Side-chain choices for an antibody against an Eikenella EFTu/EF1A domain protein

The target, an Eikenella protein containing a translation elongation factor EFTu/EF1A C-terminal domain, poses a problem of mixed chemistry. Its site sets valines and isoleucines on beta strands beside glutamates, next to loops carrying both acids and bases. A binder has to cover nonpolar surface while leaving the charges either paired or in water.

Target sequence: MFAATVVFFRNRSEDFPVEAFPQRIRSRTHFPAEGYRPHFAPKGSREMLGIVFATFEHTRFDEPLQAGLDYLYPDRVDYSALRPGTEFWIMEGGTAVGEGVIIANGHPSAKQAT

Starting antibody Fv: VH: QVQLQESGPGLVKPSETLSLTCTVSGFSVSNYNWHWVRQAPGKGLEWLGVISRSEDTYYNTPFTSRLTISVDTSKNQFSLKLSSVTAADTAVYYCARDSLAPFDHWGQGTLVTVSS VL: EIVLTQSPDFQSVTPKEKVTITCRASQSILTNLHWYQQKPDQSPKLLIKHASLLESGIPSRFSGSGSGTDFTLTINSLEAEDAATYYCQQNENHRSTFGQGTKLEIK

Predicted complex (target, then binder):
Amino acid sequence: MFAATVVFFRNRSEDFPVEAFPQRIRSRTHFPAEGYRPHFAPKGSREMLGIVFATFEHTRFDEPLQAGLDYLYPDRVDYSALRPGTEFWIMEGGTAVGEGVIIANGHPSAKQAT
Amino acid sequence: QVQLQESGPGLVKPSETLSLTCTVSGFSVSNYNWHWVRQAPGKGLEWLGVISRSEDTYYNTPFTSRLTISVDTSKNQFSLKLSSVTAADTAVYYCARDSLAPFDHWGQGTLVTVSS
Amino acid sequence: EIVLTQSPDFQSVTPKEKVTITCRASQSILTNLHWYQQKPDQSPKLLIKHASLLESGIPSRFSGSGSGTDFTLTINSLEAEDAATYYCQQNENHRSTFGQGTKLEIK
Repeated sequence: MFAATVVFFRNRSEDFPVEAFPQRIRSRTHFPAEGYRPHFAPKGSREMLGIVFATFEHTRFDEPLQAGLDYLYPDRVDYSALRPGTEFWIMEGGTAVGEGVIIANGHPSAKQAT
Repeated sequence: QVQLQESGPGLVKPSETLSLTCTVSGFSVSNYNWHWVRQAPGKGLEWLGVISRSEDTYYNTPFTSRLTISVDTSKNQFSLKLSSVTAADTAVYYCARDSLAPFDHWGQGTLVTVSS
Repeated sequence: EIVLTQSPDFQSVTPKEKVTITCRASQSILTNLHWYQQKPDQSPKLLIKHASLLESGIPSRFSGSGSGTDFTLTINSLEAEDAATYYCQQNENHRSTFGQGTKLEIK
């Protein structure tokens, strides 16, 4: 598990899709539940890194919050780009729904898989 | 490359409205939260308020009745109006960008003197 | 409202010495605490973000630590150019506050 500070954009009028709850559409007043599985795209990179939201604090859109995160594919994907200080987009398909910065890594990923 | 520049009158009479504009270049105002901070001579930094990228505003409690922050996306600017000023409002006024909580870019600041 | 209290208010320091400045929050802010340097007649400059991340272009003699309510800014080997006022800041729930500032002078 690693930590990041994240911001979810409110100026998107779309609800966030939550893969673990496919019938559930997030409104502007609700964040994704735990188990949310977006991609992180390091800024200036073409990489799309699958992530799982394990824990995060309740808060408002457009406000920084701290989240506990896991790698979605730790044995197949190289996550070495997600170092403390790395800034990233929170991606749902081709749409950026938020942004963040890595605060701390829990342990090495399976970076050699790629 | 992100540059912020405050502009407005440097002298304002008591009871009038202090009006400042921050011109942003290098980025769209729609992508960040924008803050006003002031500093009275010889004093610390005082946060005044913010306009979020969704155009919601939040003001420091002592200023809620006098402060208005607005954005003009067509000019890539955001603005401050502080009504009913007194000598206690004499300060350097800064605009600042908030990306991921820290204020990573600041304007140069502009001194506003409230004097009759 | 989250109140940030810095310590000390003022410190006179010999070059090359280690300097420690503290910031205490009135409630937990996790790691959402940032440090700024302000020299006379200048805008504040971001030094440390998210308690411990060094901003690009800032010398490595600056470091930050802490989480929750207690935070520390450290200057490992003070240089003459580090004479300034230092502020901690939090920016949670769309509302920001600053500490009262710590002025460092060179002996």

Every structure and every effect on binding described here is predicted by computation, not measured. Residues are numbered sequentially along each chain, and the antibody's are marked VH or VL. Each candidate is made from, and compared with, the best design so far, called the reference.

1. What does VH L100T do in CDR-H3? It gives a far poorer predicted binder. VH Leu100 lies against target Val7, Glu87, Glu99, Gly100 and Val101, whereas the candidate cannot be placed reliably on the target. Threonine, shorter and more polar, probably covers this strand surface badly.

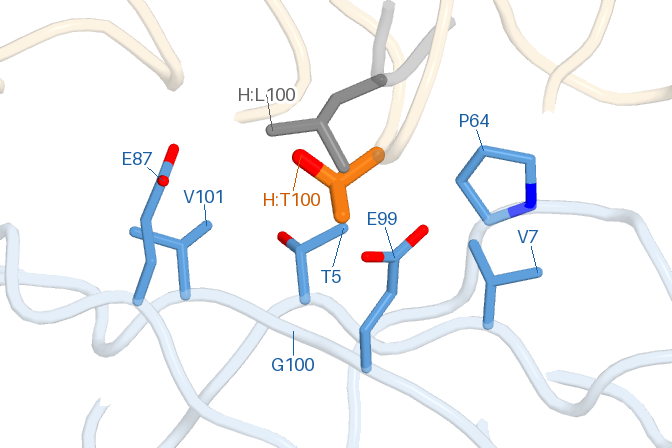
VH L100T near target Val7, Glu99 and Val101, with the old side chain gray, the new one orange and target residues blue. Only one of the repeated predictions is pictured each time, with dashes for its possible hydrogen bonds; some don't hold up in repeat predictions, and the text doesn't count them.

2. How does VH S54N in CDR-H2 fare together with VL L30R in CDR-L1 and VL H94G in CDR-L3? The candidate is a poorer predicted binder. In the reference, VH Ser54 meets target Arg10 and hydrogen-bonds to Asp62, VL Leu30 rests on target Gln66, and VL His94 on target Asp62 and Glu63. No dependable complex emerges, and the loss cannot be assigned to one change.

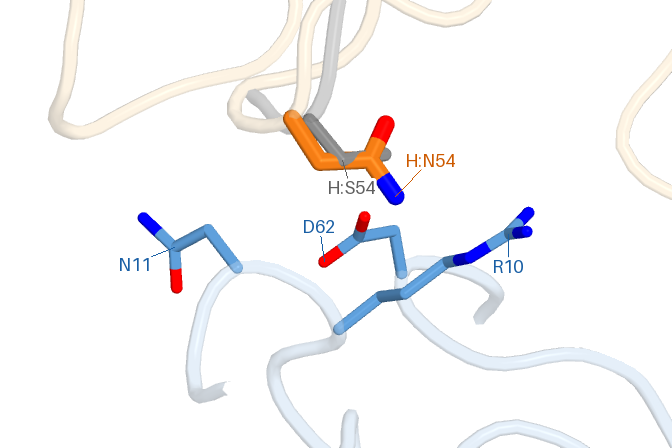
VH S54N, overlaid on the reference's pose, with target Arg10, Asn11 and Asp62.

3. What about VL H94K alone? This too is a poorer predicted binder. Lysine might seem suited to target Asp62 and Glu63, but its placement is uncertain. The histidine ring may offer that loop a packing surface that a flexible charged chain does not.

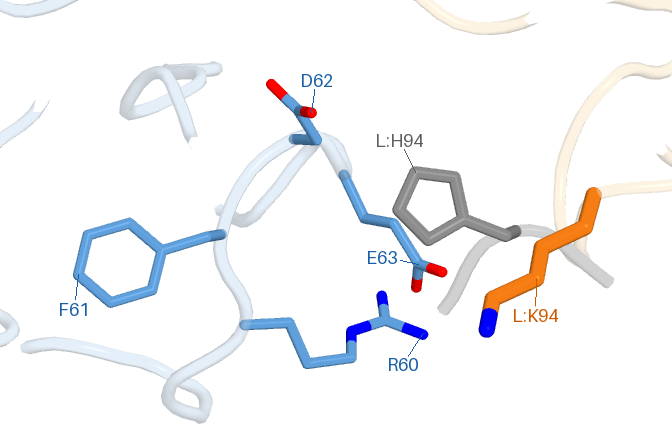
VL H94K beside the target loop from Arg60 to Glu63.

4. What follows from VH R53S in CDR-H2? A poorer predicted binder results. VH Arg53 lies against target Phe9 and forms salt bridges with Asp62 and Glu99. The candidate has no trustworthy model, but serine lacks both the reach and the charge to link those acids, which plausibly explains the decline.

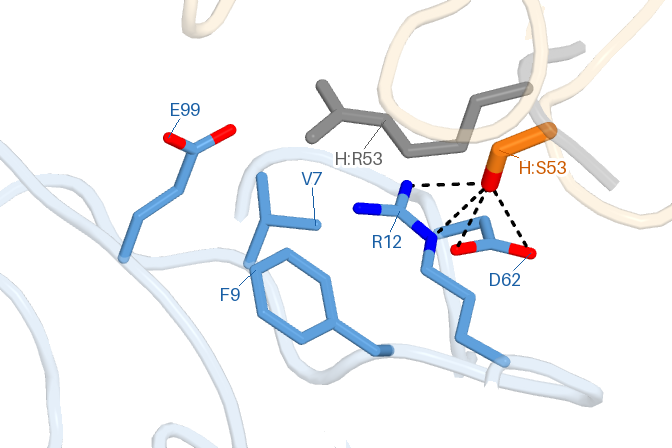
VH R53S with target Phe9, Asp62 and Glu99.

5. Where does VH L100Y rank when combined with VL E92L and N93D in CDR-L3? The combination is a far poorer predicted binder, and its binding geometry is unresolved. Besides replacing the leucine, it removes an acid near target Glu57 and adds one where VL Asn93 hydrogen-bonds to target Arg60 and Glu63. Repulsion from Glu63 is possible, but the effects are not separable here.

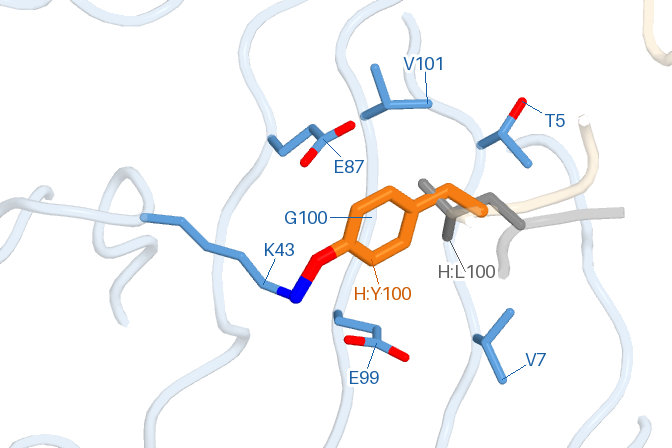
VH L100Y with target Val7, Lys43, Glu87 and Val101.

6. And VH L100Y by itself? Again the candidate is a far poorer predicted binder with no reliable placement, so this change could account for the previous result. Leucine's place against target Val7 and Val101 probably cannot accommodate a large, rigid phenol ring.

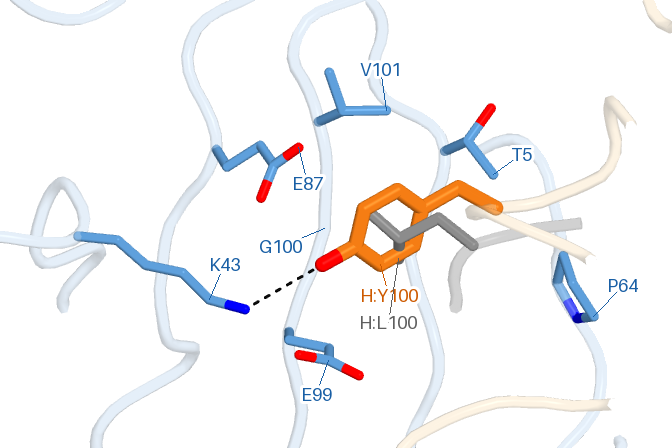
VH L100Y with target Pro64, Glu87, Glu99 and Val101.

7. How does VL N93Y compare? It is about as good a predicted binder as the reference. Asparagine's hydrogen bonds to target Arg60 and Glu63 disappear, and tyrosine only grazes His58 and Glu63. Neighbouring VL His94 picks up bonds to target Arg60 and Glu63, which may compensate. The change is not kept.

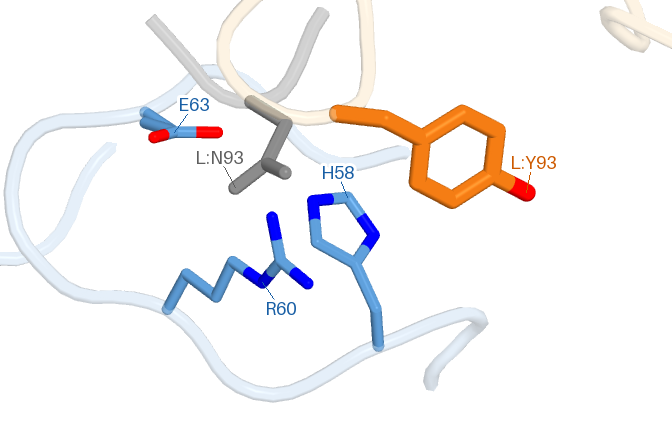
VL N93Y beside target His58, Arg60 and Glu63.

8. What happens with VH R53L, VL H50I in CDR-L2, and VL N93R? They make a far poorer predicted binder, with no dependable pose. The arginine that pairs with target Asp62 and Glu99 is gone, as are the histidine covering target Thr5, Val101 and Ile103 and the asparagine bonded to target Arg60. Several losses may add up, though their shares are unknown.

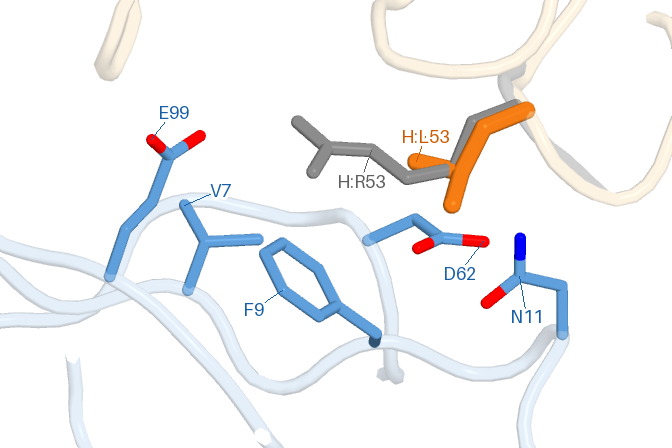
VH R53L, overlaid on the reference's pose, with target Phe9, Asp62 and Glu99.

9. What does VH S99H do in CDR-H3? It gives a better predicted binder, which becomes the reference. Serine has no lasting contact, while histidine reaches target Glu87 with a hydrogen bond. Framework residue VL Lys49 loses its salt bridge to that glutamate, so the exchange of partners appears favorable overall.

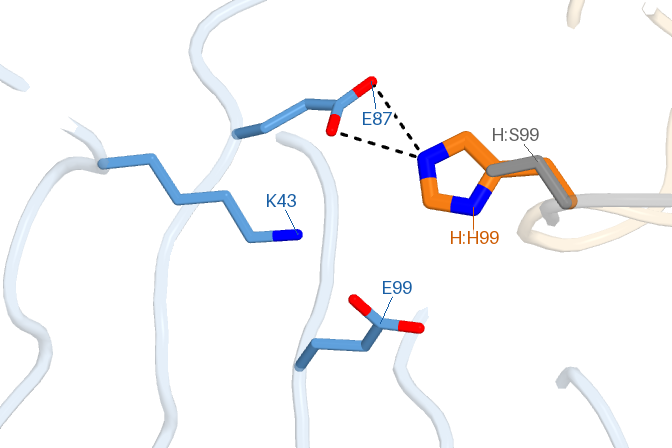
VH S99H with target Lys43, Glu87 and Glu99.

10. How does VL N93H fare on this new background? The candidate is neither a better nor a poorer predicted binder. Histidine retains the backbone hydrogen bond to target Glu63, adds another bond to it and leans on target His58. VH Arg53 and Ser54 also gain polar contacts. These additions do not explain the level result, and asparagine stays.

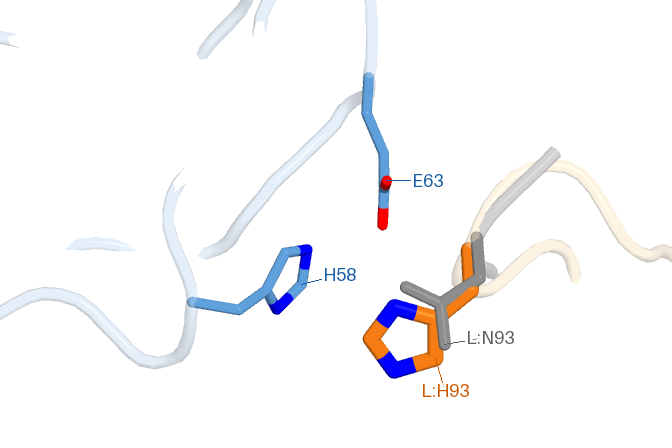
VL N93H beside target His58 and Glu63.

11. What comes of VH S30Q in CDR-H1? A comparable predicted binder, so the reference stands. Serine makes no consistent contact and glutamine merely brushes target Phe16, suggesting a position at the margin of the site.

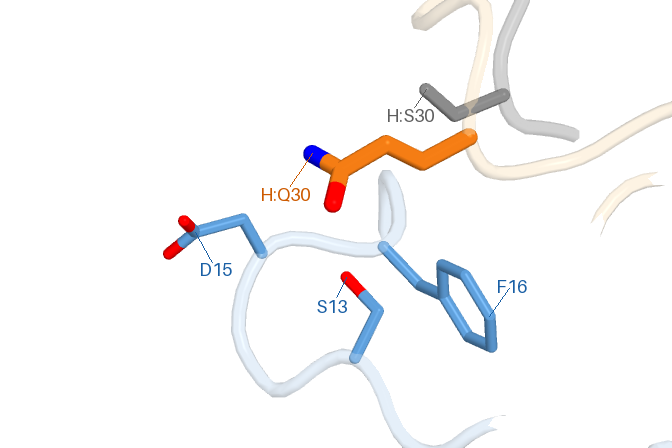
VH S30Q near target Ser13, Asp15 and Phe16.

12. Where does VL N32D in CDR-L1 rank? As a predicted binder it is about level with the reference and is not adopted. Either side chain only skims target Gln66. VL Ile29, Thr31 and Glu92 gain hydrogen bonds to that glutamine, the first two through their backbones, without evident benefit.

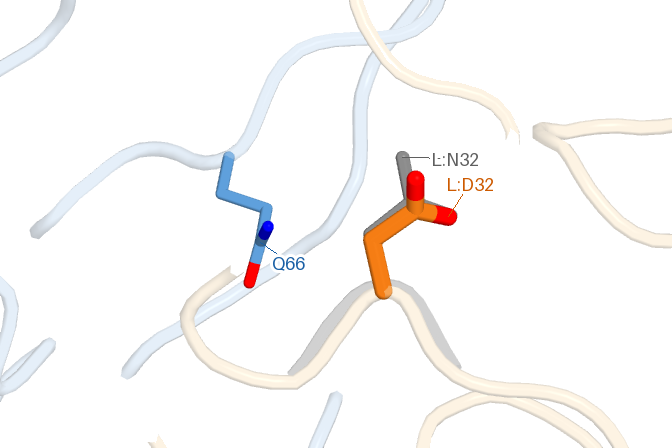
VL N32D beside target Gln66.

13. What is the effect of VL H94F? The candidate is a better predicted binder and takes over as the reference. Histidine at this stage rests only on target Glu63, while phenylalanine spreads across Arg60, Asp62 and Glu63. Charged residues have carbon-rich stems, and a nonpolar ring probably packs well against them, a reading consistent with lysine's poorer showing.

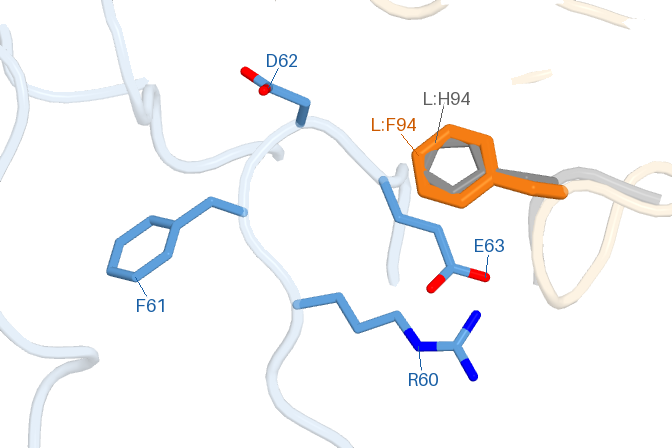
VL H94F with target Arg60, Phe61, Asp62 and Glu63.

14. How does VH N31E in CDR-H1 compare? It is an equivalent predicted binder, more or less, and is left behind. Asparagine touches and hydrogen-bonds to target Arg12, but glutamate holds no stable contact despite its complementary charge. That interaction apparently contributes little.

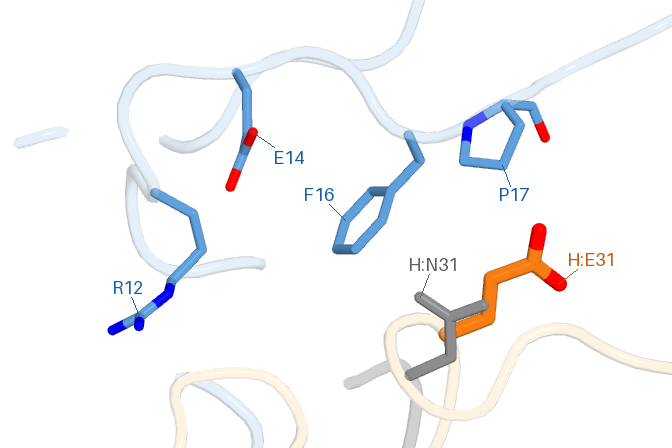
VH N31E near target Arg12, Glu14 and Phe16.

15. What about VH L100H? The result is a poorer predicted binder. Histidine still meets target Glu99, Gly100 and Val101 but loses Val7, while VL His50 parts from target Val101 and VL Leu53 from target Gly85. Taken with threonine and tyrosine, this suggests a need for leucine's particular size and nonpolar shape.

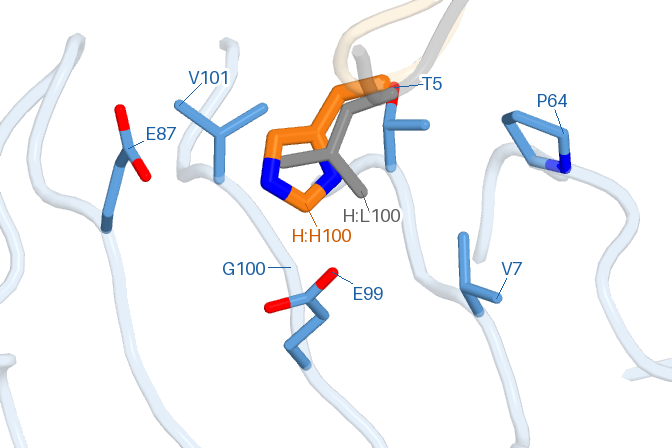
VH L100H with target Val7, Glu99, Gly100 and Val101.

16. What do VL T31Y and N32D in CDR-L1 do alongside VL E92T? They yield a better predicted binder, and all three enter the reference. VL Thr31 hydrogen-bonds to target Gln66; tyrosine does so through its backbone and also covers target Ala3, Ile103, Ala104 and Pro108. VL Ile29 gains a backbone bond to Gln66, while VL Asp32 and Thr92 make only glancing contact with target Gln66 and Glu63, respectively. The added packing is a plausible cause, and N32D alone was neutral earlier, but no candidate isolates T31Y or E92T.

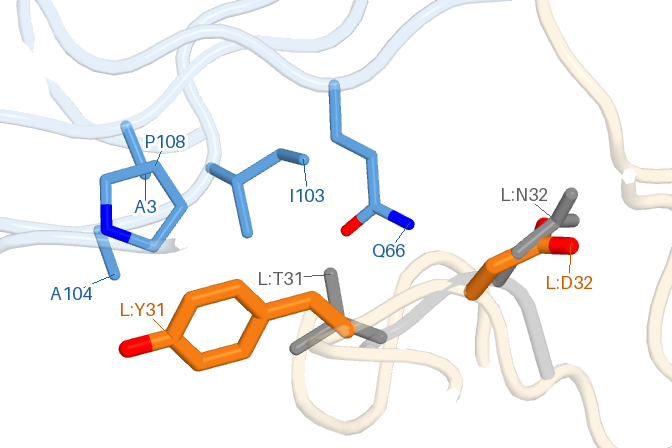
VL T31Y and N32D with target Ala3, Gln66, Ile103, Ala104 and Pro108.

17. What follows from VH S52L in CDR-H2? This candidate is a poorer predicted binder. Serine lightly touches target Asp62, leucine instead grazes target Phe61, and VH Ser54 loses its hydrogen bond to Asp62. The extra bulk may disturb the loop's polar fit.

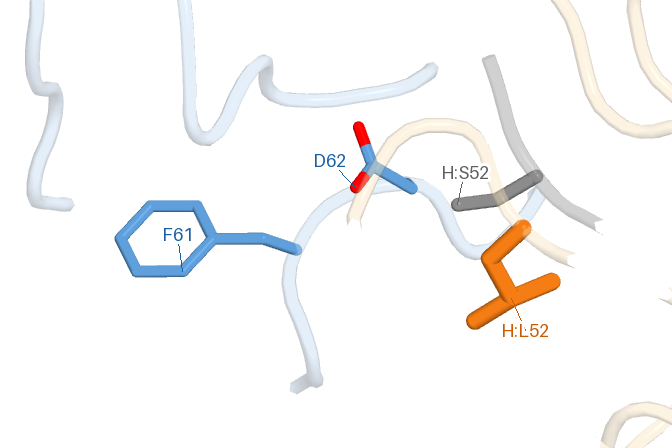
VH S52L beside target Phe61 and Asp62.

18. How does VL L53K in CDR-L2 fare? It makes a poorer predicted binder. Leucine sits against target Pro84 and Gly85, whereas lysine keeps only Gly85. Losing nonpolar contact with the proline ring seems to outweigh a new backbone hydrogen bond from VL Asn93 to target Arg60.

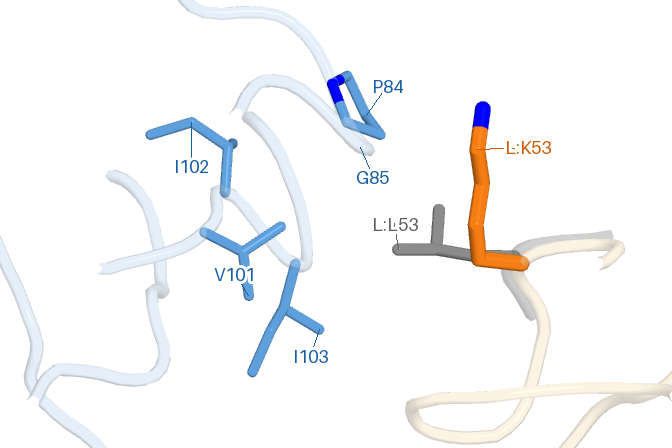
VL L53K with target Pro84, Gly85 and Ile103.

The best design overall is candidate 16, which carries VH S99H and VL T31Y, N32D, E92T and H94F. It is a far better predicted binder than the start, and its interface is modelled with confidence.

Final sequence: VH: QVQLQESGPGLVKPSETLSLTCTVSGFSVSNYNWHWVRQAPGKGLEWLGVISRSEDTYYNTPFTSRLTISVDTSKNQFSLKLSSVTAADTAVYYCARDHLAPFDHWGQGTLVTVSS VL: EIVLTQSPDFQSVTPKEKVTITCRASQSILYDLHWYQQKPDQSPKLLIKHASLLESGIPSRFSGSGSGTDFTLTINSLEAEDAATYYCQQNTNFRSTFGQGTKLEIK

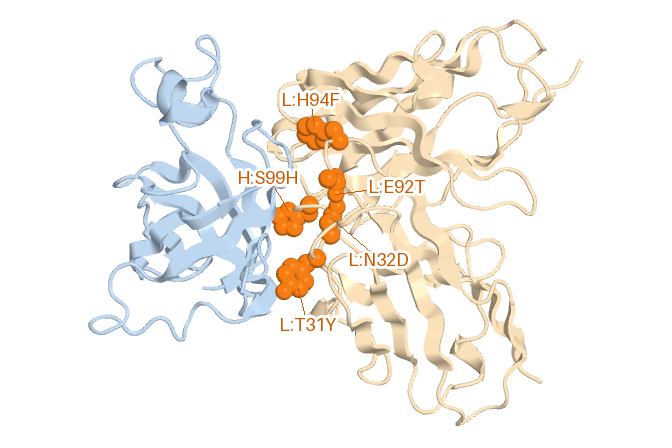
The whole final complex, with the target pale blue, the binder pale orange and side chains that differ from the start as orange spheres.

On the target's strands, the predictions favor closely fitted cover. VH position 100 prefers leucine against target Val7 and Val101, and VH His99 beside it supplies a hydrogen bond to target Glu87. VL His50 and Tyr31 extend the cover over target Ile103, although neither is tested alone. On the loops, the predictions favor nonpolar VL Leu53 against target Pro84 and aromatic VL Phe94 across target Arg60, Asp62 and Glu63. They also favor a long positive side chain, VH Arg53, between target Asp62 and Glu99, with a small residue at VH position 52 that leaves VH Ser54 bonded to Asp62.

The changes to avoid, by these predictions, are polar or aromatic replacements for VH Leu100, shortening VH Arg53, bulk at VH position 52, and lysine at VL position 53 or 94. VH positions 30 and 31 and VL positions 32 and 93 tolerate the single changes tried but gain nothing from them, even where the model shows extra hydrogen bonds.